Biochemist: The target is a transcription regulator AsnC/Lrp ligand binding domain-containing protein from Actinomycetes.

Target sequence: MILGYHARIDPSMIGRAFEVHVEFELADQGKDTVEAFEAALVAFEQVVEARRMFGRPDYLALVAVADLPTYEQFMTRQLMALPGLGRLQSRFAMKTIKSEILST

Starting nanobody, numbered sequentially: QVKLEESGGGLVQAGRSLRLSCAASEHTDSIKVMGWFRQAPGKERESVAVIQWDSGRASYADSVKGRFTISRDNAKKTLYLQMNSLKPEDTAVYYCAAVRGRRGKGWSWGQGTQVTVSS

A model of the two together, with the target as the first chain:
């Protein structure tokens, strides 16, 4: 079984070279709102990872897009309208010092 | 996938109103969120309004707050967008969109309905 093998795709070739970690905090933590937010967040193809966190922020996501202007459009036009969103904060990496591709 | 069909688009003068409808079918019992997105010529698609399906709670883009109202009829599985005080800047193809629970396969999209606002 070749669980860890897959064809490597250079992210820049598919418009995914620019990665942003995005912190979300919900204004409303009712069960309906949590379910709606999570469903909507992970439904965006640009969101490649999303985790619900203990403590703050409530969620940490990894967004991969082509470049900063593309991220800004995605963030302002789509992410900021997520149901129940209270606060969104974009975190940009200064430098990547180690990175491993994980296959699941 | 949820199947979505929009209606109600058209040509309208600035300052007037339109009401869009979107009928949802197939897998509708698992819908968590529905919404309206729009795409103007030469621009990226943007969220206009979304509604949490179970509670009816809505969120709006700043550009439409106070002018547009999203609503739904849960029994009919139909989503609405009341668009008042229309501006030329609202000209776009409007898409109905839906998300099922996390096991769904992303946003389901309608075919879109053209809204054109003449000055």
């Amino acid at each position: 079984m070749i669980l860890g093998y897959h064809a490597r795709i250079d992210p820049s070739m598919i418009g995914r070279a620019f990665e942003v970690h995005v912190e979300f905090e919900l204004a409303d933590q009712g069960k309906d709102t949590v379910e709606a937010f999570e469903a909507a967040l992970v439904a965006f193809e640009q969101v490649v990872e999303a985790r619900r966190m203990f403590g703050r922020p409530d969620y940490l996501a990894l967004v991969a897009v082509a470049d900063l202007p593309t991220y800004e459009q995605f963030m302002t036009r789509q992410l900021m309208a997520l149901p129940g969103l209270g606060r969104l904060q974009s975190r940009f990496a200064m430098k990547t010092i180690k990175s491993e591709i994980l296959s699941t | 996938q949820v199947k979505l069909e929009e209606s109600g688009g058209g040509l309208v003068q600035a300052g007037r109103s339109l009401r869009l409808s979107c009928a949802a079918s197939e897998h509708t019992d698992s819908i968590k969120v529905m919404g309206w997105f729009r795409q103007a010529p030469g621009k990226e698609r943007e969220s206009v309004a979304v509604i949490q399906w179970d509670s009816g709670r809505a969120s709006y883009a700043d550009s439409v707050k106070g002018r547009f109202t999203i609503s739904r009829d849960n029994a009919k599985k139909t989503l609405y967008l009341q668009m008042n005080s229309l501006k030329p800047e609202d000209t776009a193809v409007y898409y109905c969109a839906a998300v099922r629970g996390r096991r769904g396969k992303g946003w389901s999209w309608g075919q879109g309905t053209q809204v054109t606002v003449s000055s």

Structural biologist: Every structure and outcome here is a computed prediction, with no binding measurements behind it.

Biochemist: What does p.Ser55Pro do in the nanobody's CDR2?

Structural biologist: Ser55 grazes target Asp32. The variant is predicted to bind worse and is dropped. Proline also just grazes Asp32, while binder Gln52 leaves target Pro83. The rigid ring may distort the loop.

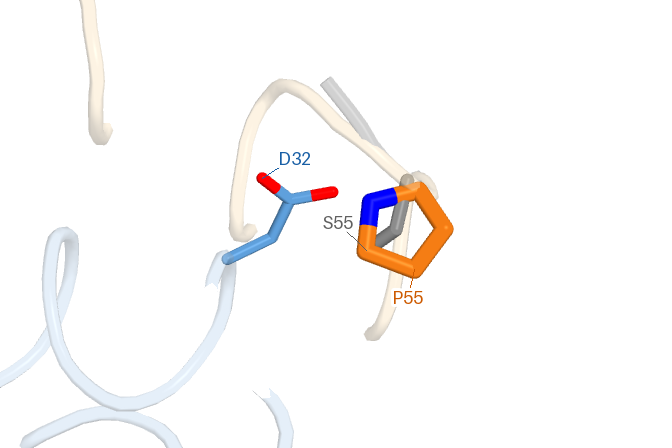
Position 55 with p.Ser55Pro beside target Asp32, with the old side chain gray, the new one orange and the target blue. These views use one predicted model apiece and draw its polar contacts as dashes; only those that persist from model to model count as bonds in the text.

Biochemist: How about p.Ser59Gln + p.Val99Ala?

Structural biologist: Ser59, in CDR2, skims target residues Ala81 to Gly84; Val99, in CDR3, rests on the target's helical Ala39, Ala40 and Ala43. The pair is predicted to bind better and becomes the running best. Gln59 hydrogen-bonds to the target backbone at Leu82 and Gly84, Ala99 keeps Ala39, and binder Val33 reaches Ala40. Either mutation could be responsible.

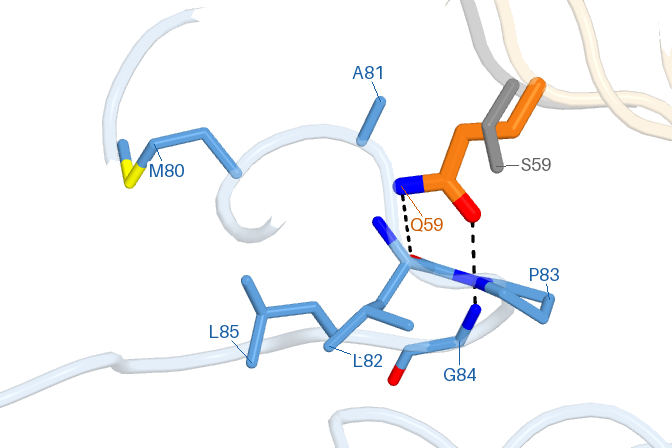
The p.Ser59Gln mutation beside target Met80 to Leu85.

Biochemist: And p.Ser55Tyr on that background?

Structural biologist: Ser55 now lies against target Asp32. With tyrosine, the nanobody is predicted to bind far more weakly, so serine stays. The ring meets Asp32 too, but binder Val33 loses target Ala36, suggesting that the bulk displaces the nanobody.

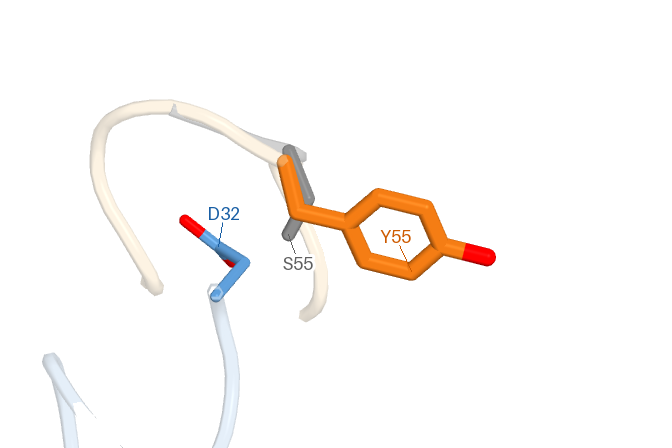
Target Asp32 and the p.Ser55Tyr mutation.

Biochemist: What happens next door with p.Asp54Trp?

Structural biologist: Asp54 sits near the like charges of target Asp32 and Glu35. This variant is predicted to bind far worse and is discarded. No reliable binding arrangement emerges; perhaps the indole cannot fit, despite removing the repulsion.

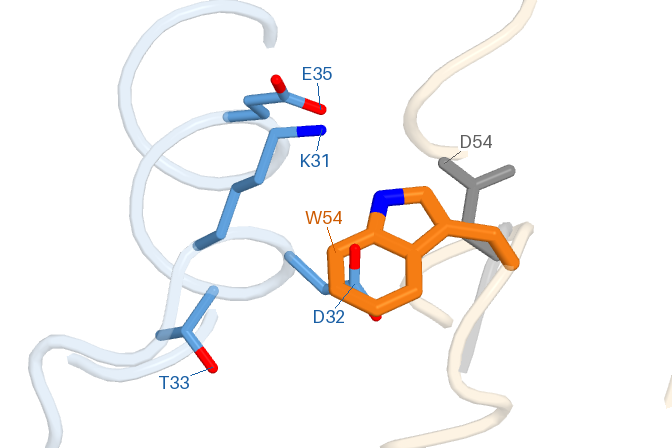
The p.Asp54Trp variant overlaid on the earlier pose, near target Lys31, Asp32, Thr33 and Glu35.

Biochemist: What about p.Val50Phe, also in CDR2?

Structural biologist: Val50 touches target Pro83. Phenylalanine makes a new running best, predicted to bind more tightly. Its ring spreads across the target's Ala81, Leu82 and Pro83, and binder Ser47 gains a hydrogen bond to the backbone of target Gln78. It probably covers this nonpolar loop more fully.

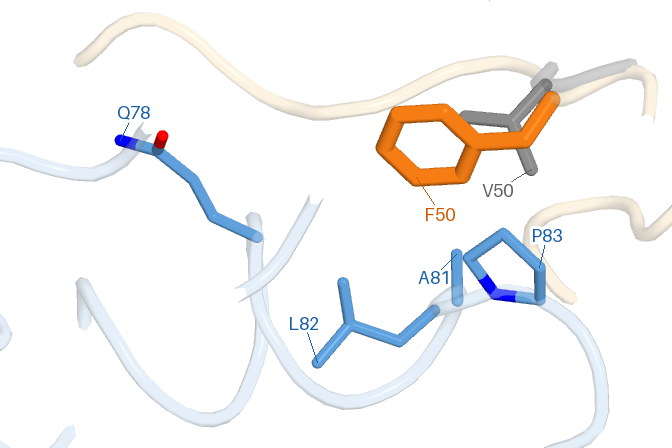
The p.Val50Phe mutation facing target Gln78, Ala81, Leu82 and Pro83.

Biochemist: And going from there to p.Phe50Trp?

Structural biologist: Phe50 covers that stretch of target loop. The tryptophan version is predicted to bind far worse, so Phe50 remains. Tryptophan adds contact with target Ala40 and a hydrogen bond to Ala81's backbone, but binder Val33 loses target Ala39, and binder Ser47 shifts its bond from target Gln78 to Arg77. The larger ring may unseat its neighbors.

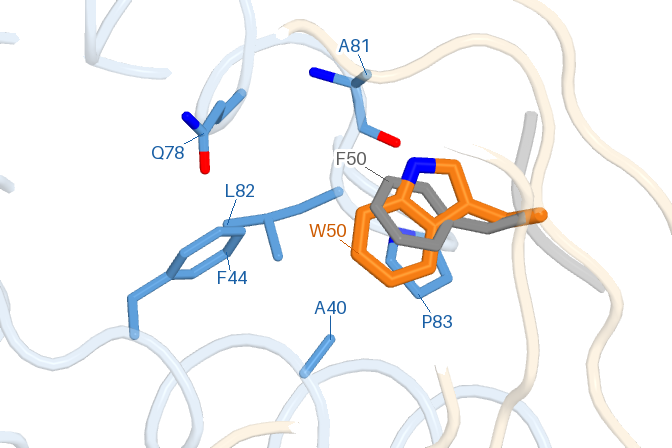
The p.Phe50Trp mutation among target Ala40, Phe44, Gln78 and Ala81 to Pro83.

Biochemist: How does p.Asp54Gly fare?

Structural biologist: Asp54, still near both target acids, bonds to Asp32 through its backbone. The variant is predicted to bind about as well and is not adopted. Glycine only brushes Asp32; reduced repulsion may offset the lost bond.

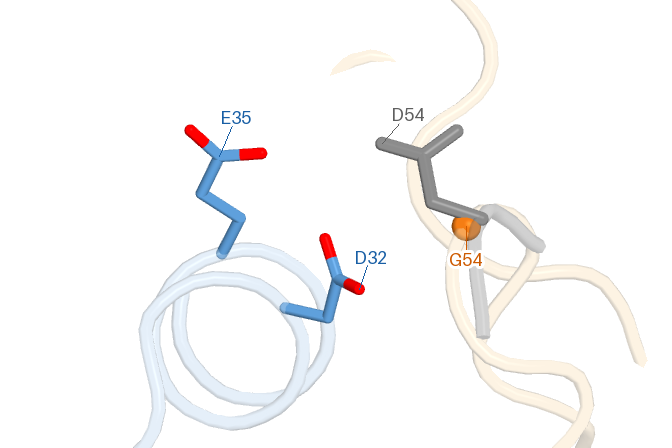
Target Asp32 and Glu35 beside p.Asp54Gly.

Biochemist: What does p.Gly101Gln do in CDR3?

Structural biologist: Gly101 lightly touches target Ala39 and Val42. Predicted binding is essentially unchanged, and glycine stays. Glutamine merely skims target Glu35, so this position seems peripheral.

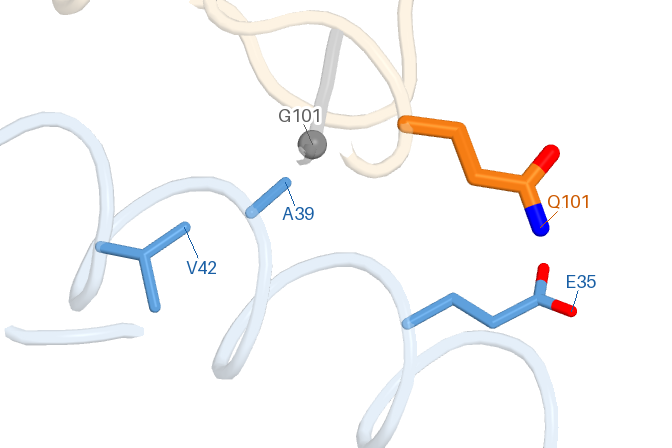
The p.Gly101Gln mutation near target Glu35, Ala39 and Val42.

Biochemist: And p.Trp107Val, in the same loop?

Structural biologist: Trp107 lies across target Ala40, Ala43 and Phe44. With valine, the design is predicted to bind far more weakly and is set aside. The model finds no convincing placement for it, plausibly because valine is too small to cover that hydrophobic patch.

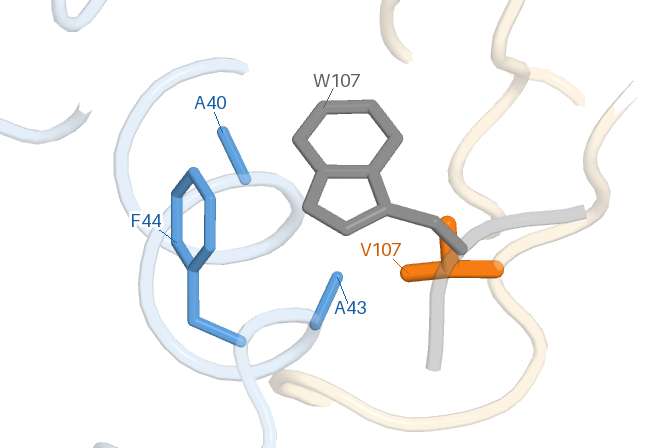
The p.Trp107Val variant superposed on the earlier pose, with target Ala40, Ala43 and Phe44.

Biochemist: What comes of p.Gln59Arg?

Structural biologist: Gln59 at this stage rests against target Pro83. The variant is predicted to bind about equally well, so the running best stands. Arginine bonds to the target backbone at Met80 and Leu82 and touches Ala81 and Leu85. Those additions bring no evident gain, and the contacts don't explain why.

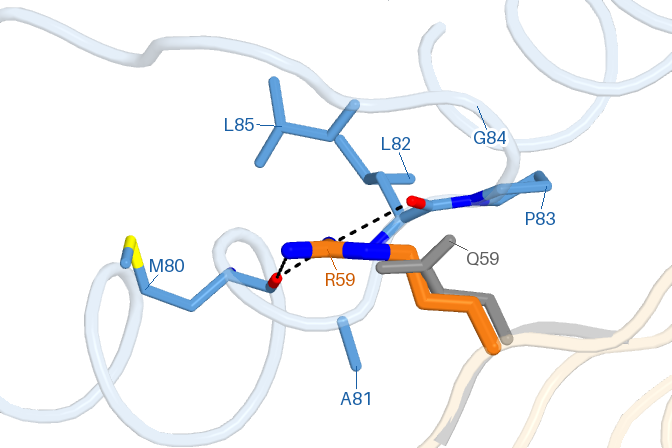
The p.Gln59Arg mutation along target Met80 to Leu85.

Biochemist: How about p.Ala99Pro?

Structural biologist: Ala99 contacts target Ala39. Predicted binding hardly moves, and alanine is retained. Proline also reaches target Ala43, as does binder Gly106 through a backbone hydrogen bond, but binder Lys32 loses Ala39. These changes may cancel.

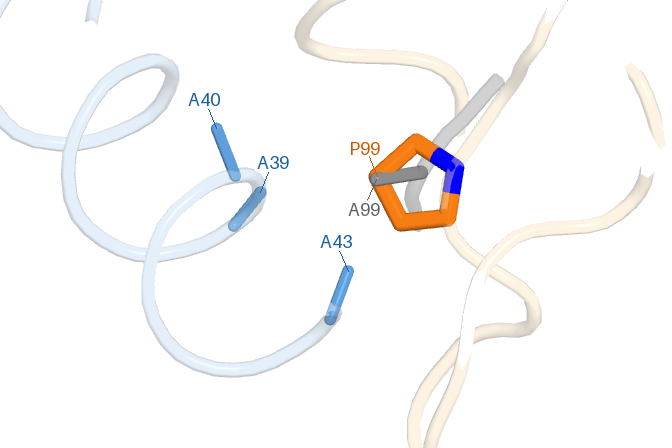
Target Ala39, Ala40 and Ala43 around p.Ala99Pro.

Biochemist: What about combining p.Phe50Ile + p.Gln59Leu?

Structural biologist: Both original residues touch target Pro83, and Phe50 also covers Ala81 and Leu82. The combination is predicted to bind far worse and is rejected. Leu59 keeps Pro83, but Ile50 scarcely reaches the loop, and framework Phe37 loses target Phe44. I suspect the missing ring, though neither mutation is isolated.

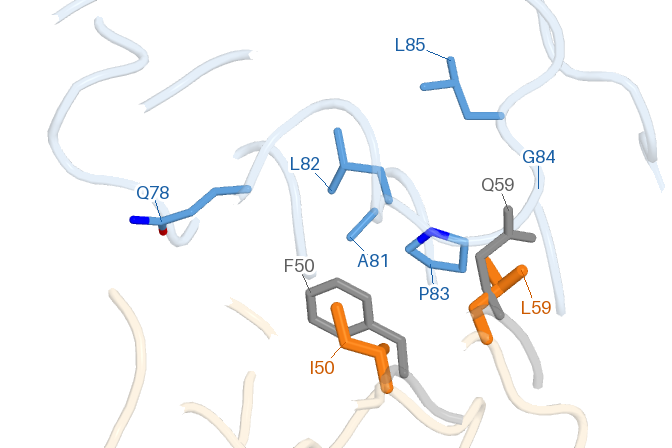
The p.Phe50Ile + p.Gln59Leu mutations beside target Gln78 and Ala81 to Leu85.

Biochemist: And p.Phe50Val + p.Ser55Gly?

Structural biologist: Phe50 spans the target loop, while Ser55 now hydrogen-bonds to target Asp32. This pair is predicted to bind more weakly, and neither mutation is kept. Val50 retains only Pro83, and Gly55 loses the bonds to Asp32. Both losses could contribute.

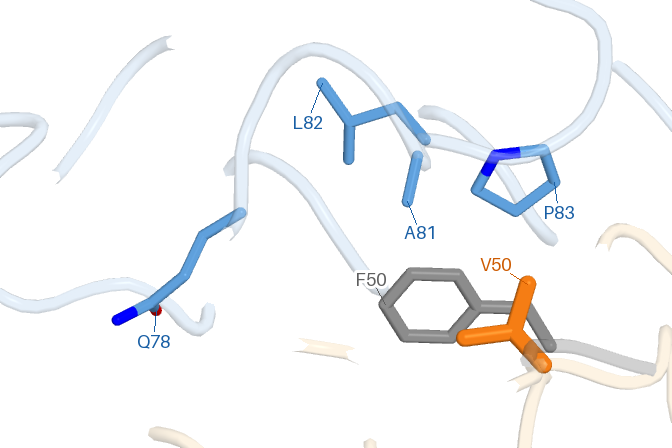
The p.Phe50Val mutation opposite target Gln78 and Ala81 to Pro83.

Biochemist: What does p.Gln52Asn do in CDR2?

Structural biologist: Gln52 hydrogen-bonds to target Thr33, including its backbone, and leans on Ala36. The asparagine variant is predicted to bind worse, so glutamine stays. Asn52 keeps Ala36 but bonds to target Asp32 instead. Being a methylene shorter, it probably cannot reach Thr33 properly.

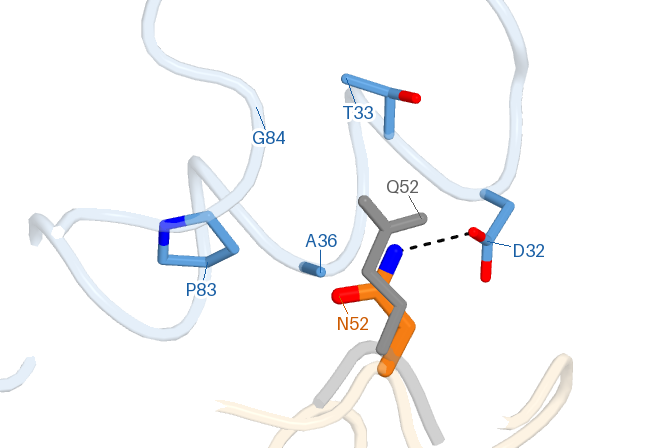
The p.Gln52Asn mutation with target Asp32, Thr33, Ala36, Pro83 and Gly84.

Biochemist: What if position 59 reverts, with p.Gln59Ser?

Structural biologist: Gln59 lies on target Pro83. The reverted design is predicted to bind more tightly and becomes the running best. Serine hydrogen-bonds to the backbone of target Ala81, and binder Ser47 settles against target Gln78, although binder Glu46 loses its salt bridge to target Arg77. A small donor may fit better alongside Phe50. This hints that Ala99 drove the earlier paired gain, but position 50 was valine then.

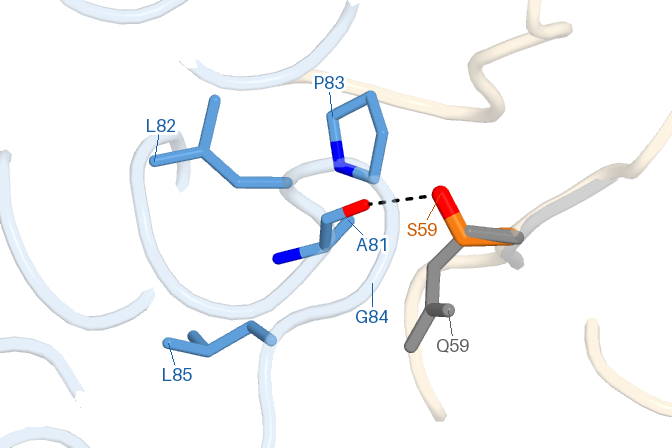
The p.Gln59Ser mutation next to target Ala81 to Leu85.

Biochemist: How does p.Arg57Gln + p.Trp107Val fare?

Structural biologist: Arg57, in CDR2, forms a salt bridge with target Asp28, and Trp107 covers target Ala40, Ala43 and Phe44. The variant is predicted to bind far worse and is dropped. The bridge disappears, and Val107 touches only Ala43. Since p.Trp107Val alone is already very damaging, Arg57's contribution remains uncertain.

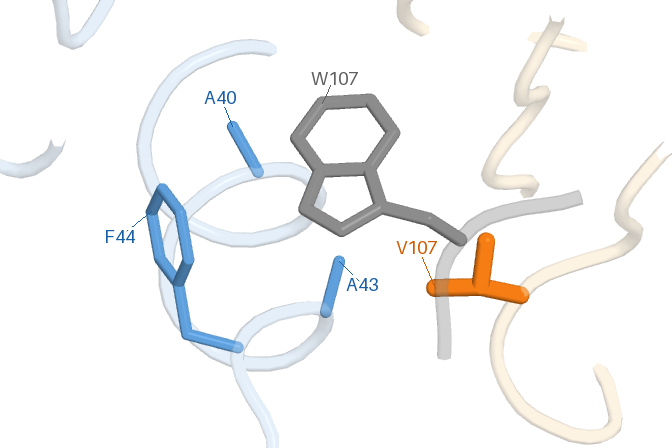
The p.Trp107Val mutation against target Ala40, Ala43 and Phe44.

Biochemist: And p.Phe50Val + p.Ser59Gly?

Structural biologist: Phe50 lies over the target loop, where Ser59 bonds to Ala81's backbone. Together the mutations give a design predicted to bind far more weakly, which is not kept. Val50 holds only Pro83, Gly59 makes no lasting contact, and binder Ser47 lets go of target Gln78. Both probably loosen the grip on this loop.

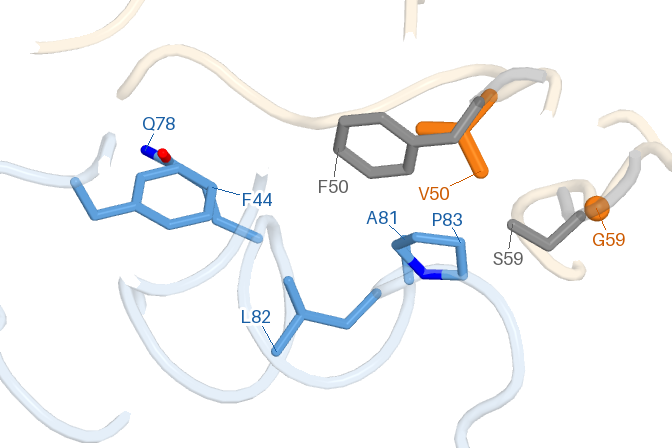
The p.Phe50Val + p.Ser59Gly mutations near target Phe44, Gln78 and Ala81 to Pro83.

Biochemist: What about p.Trp107Thr?

Structural biologist: Trp107 sits on the target's Ala40, Ala43 and Phe44 patch. With threonine, the nanobody is predicted to bind far worse, so tryptophan stays. Thr107 hydrogen-bonds to Ala43's backbone, apparently a poor substitute for broad hydrophobic contact.

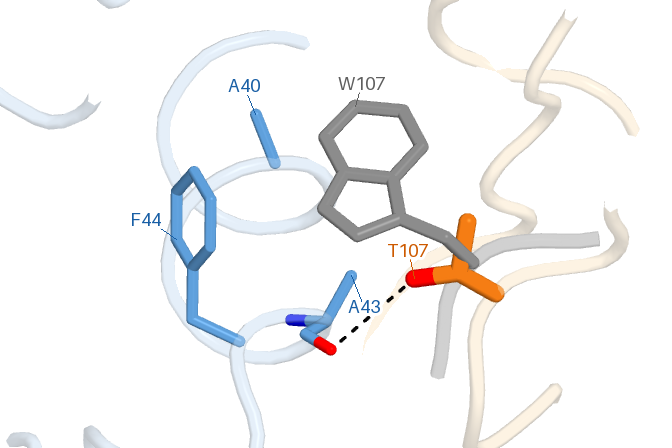
Target Ala40, Ala43 and Phe44 beside p.Trp107Thr.

Biochemist: Which design comes out best overall?

Structural biologist: The one carrying p.Val50Phe + p.Val99Ala. It is predicted to bind far better than the starting nanobody, and its interface is modelled with confidence.

Final sequence: QVKLEESGGGLVQAGRSLRLSCAASEHTDSIKVMGWFRQAPGKERESVAFIQWDSGRASYADSVKGRFTISRDNAKKTLYLQMNSLKPEDTAVYYCAAARGRRGKGWSWGQGTQVTVSS

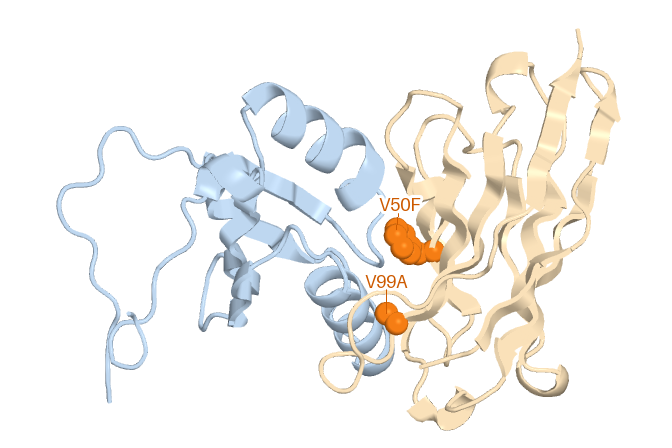
The final complex, with the target pale blue, the binder pale orange and the side chains that differ from the start as orange spheres.

Biochemist: So what does this target want from a binder?

Structural biologist: The predictions favor well-fitted aromatic rings on its nonpolar patches: binder Trp107 over target Ala40, Ala43 and Phe44, and binder Phe50 over target Ala81 to Pro83. Around these, they favor Gln52 reaching target Thr33, Ser55 beside target Asp32, Ser59 bonding to target Ala81's backbone, and a compact alanine or proline at binder position 99.

Binder Lys32 and Arg57 pair with target Glu35 and Asp28, and framework residues 45 to 47 hold target Arg77 and Gln78, though none of these binder residues is mutated alone. Position 101 tolerates glutamine, and position 54 glycine.

The predictions argue against shrinking Trp107, moving position 50 up or down in size from phenylalanine, shortening Gln52, placing bulky rings at 54 or 55, and putting proline at 55. Extra contacts seem to help only when the surrounding interface stays seated.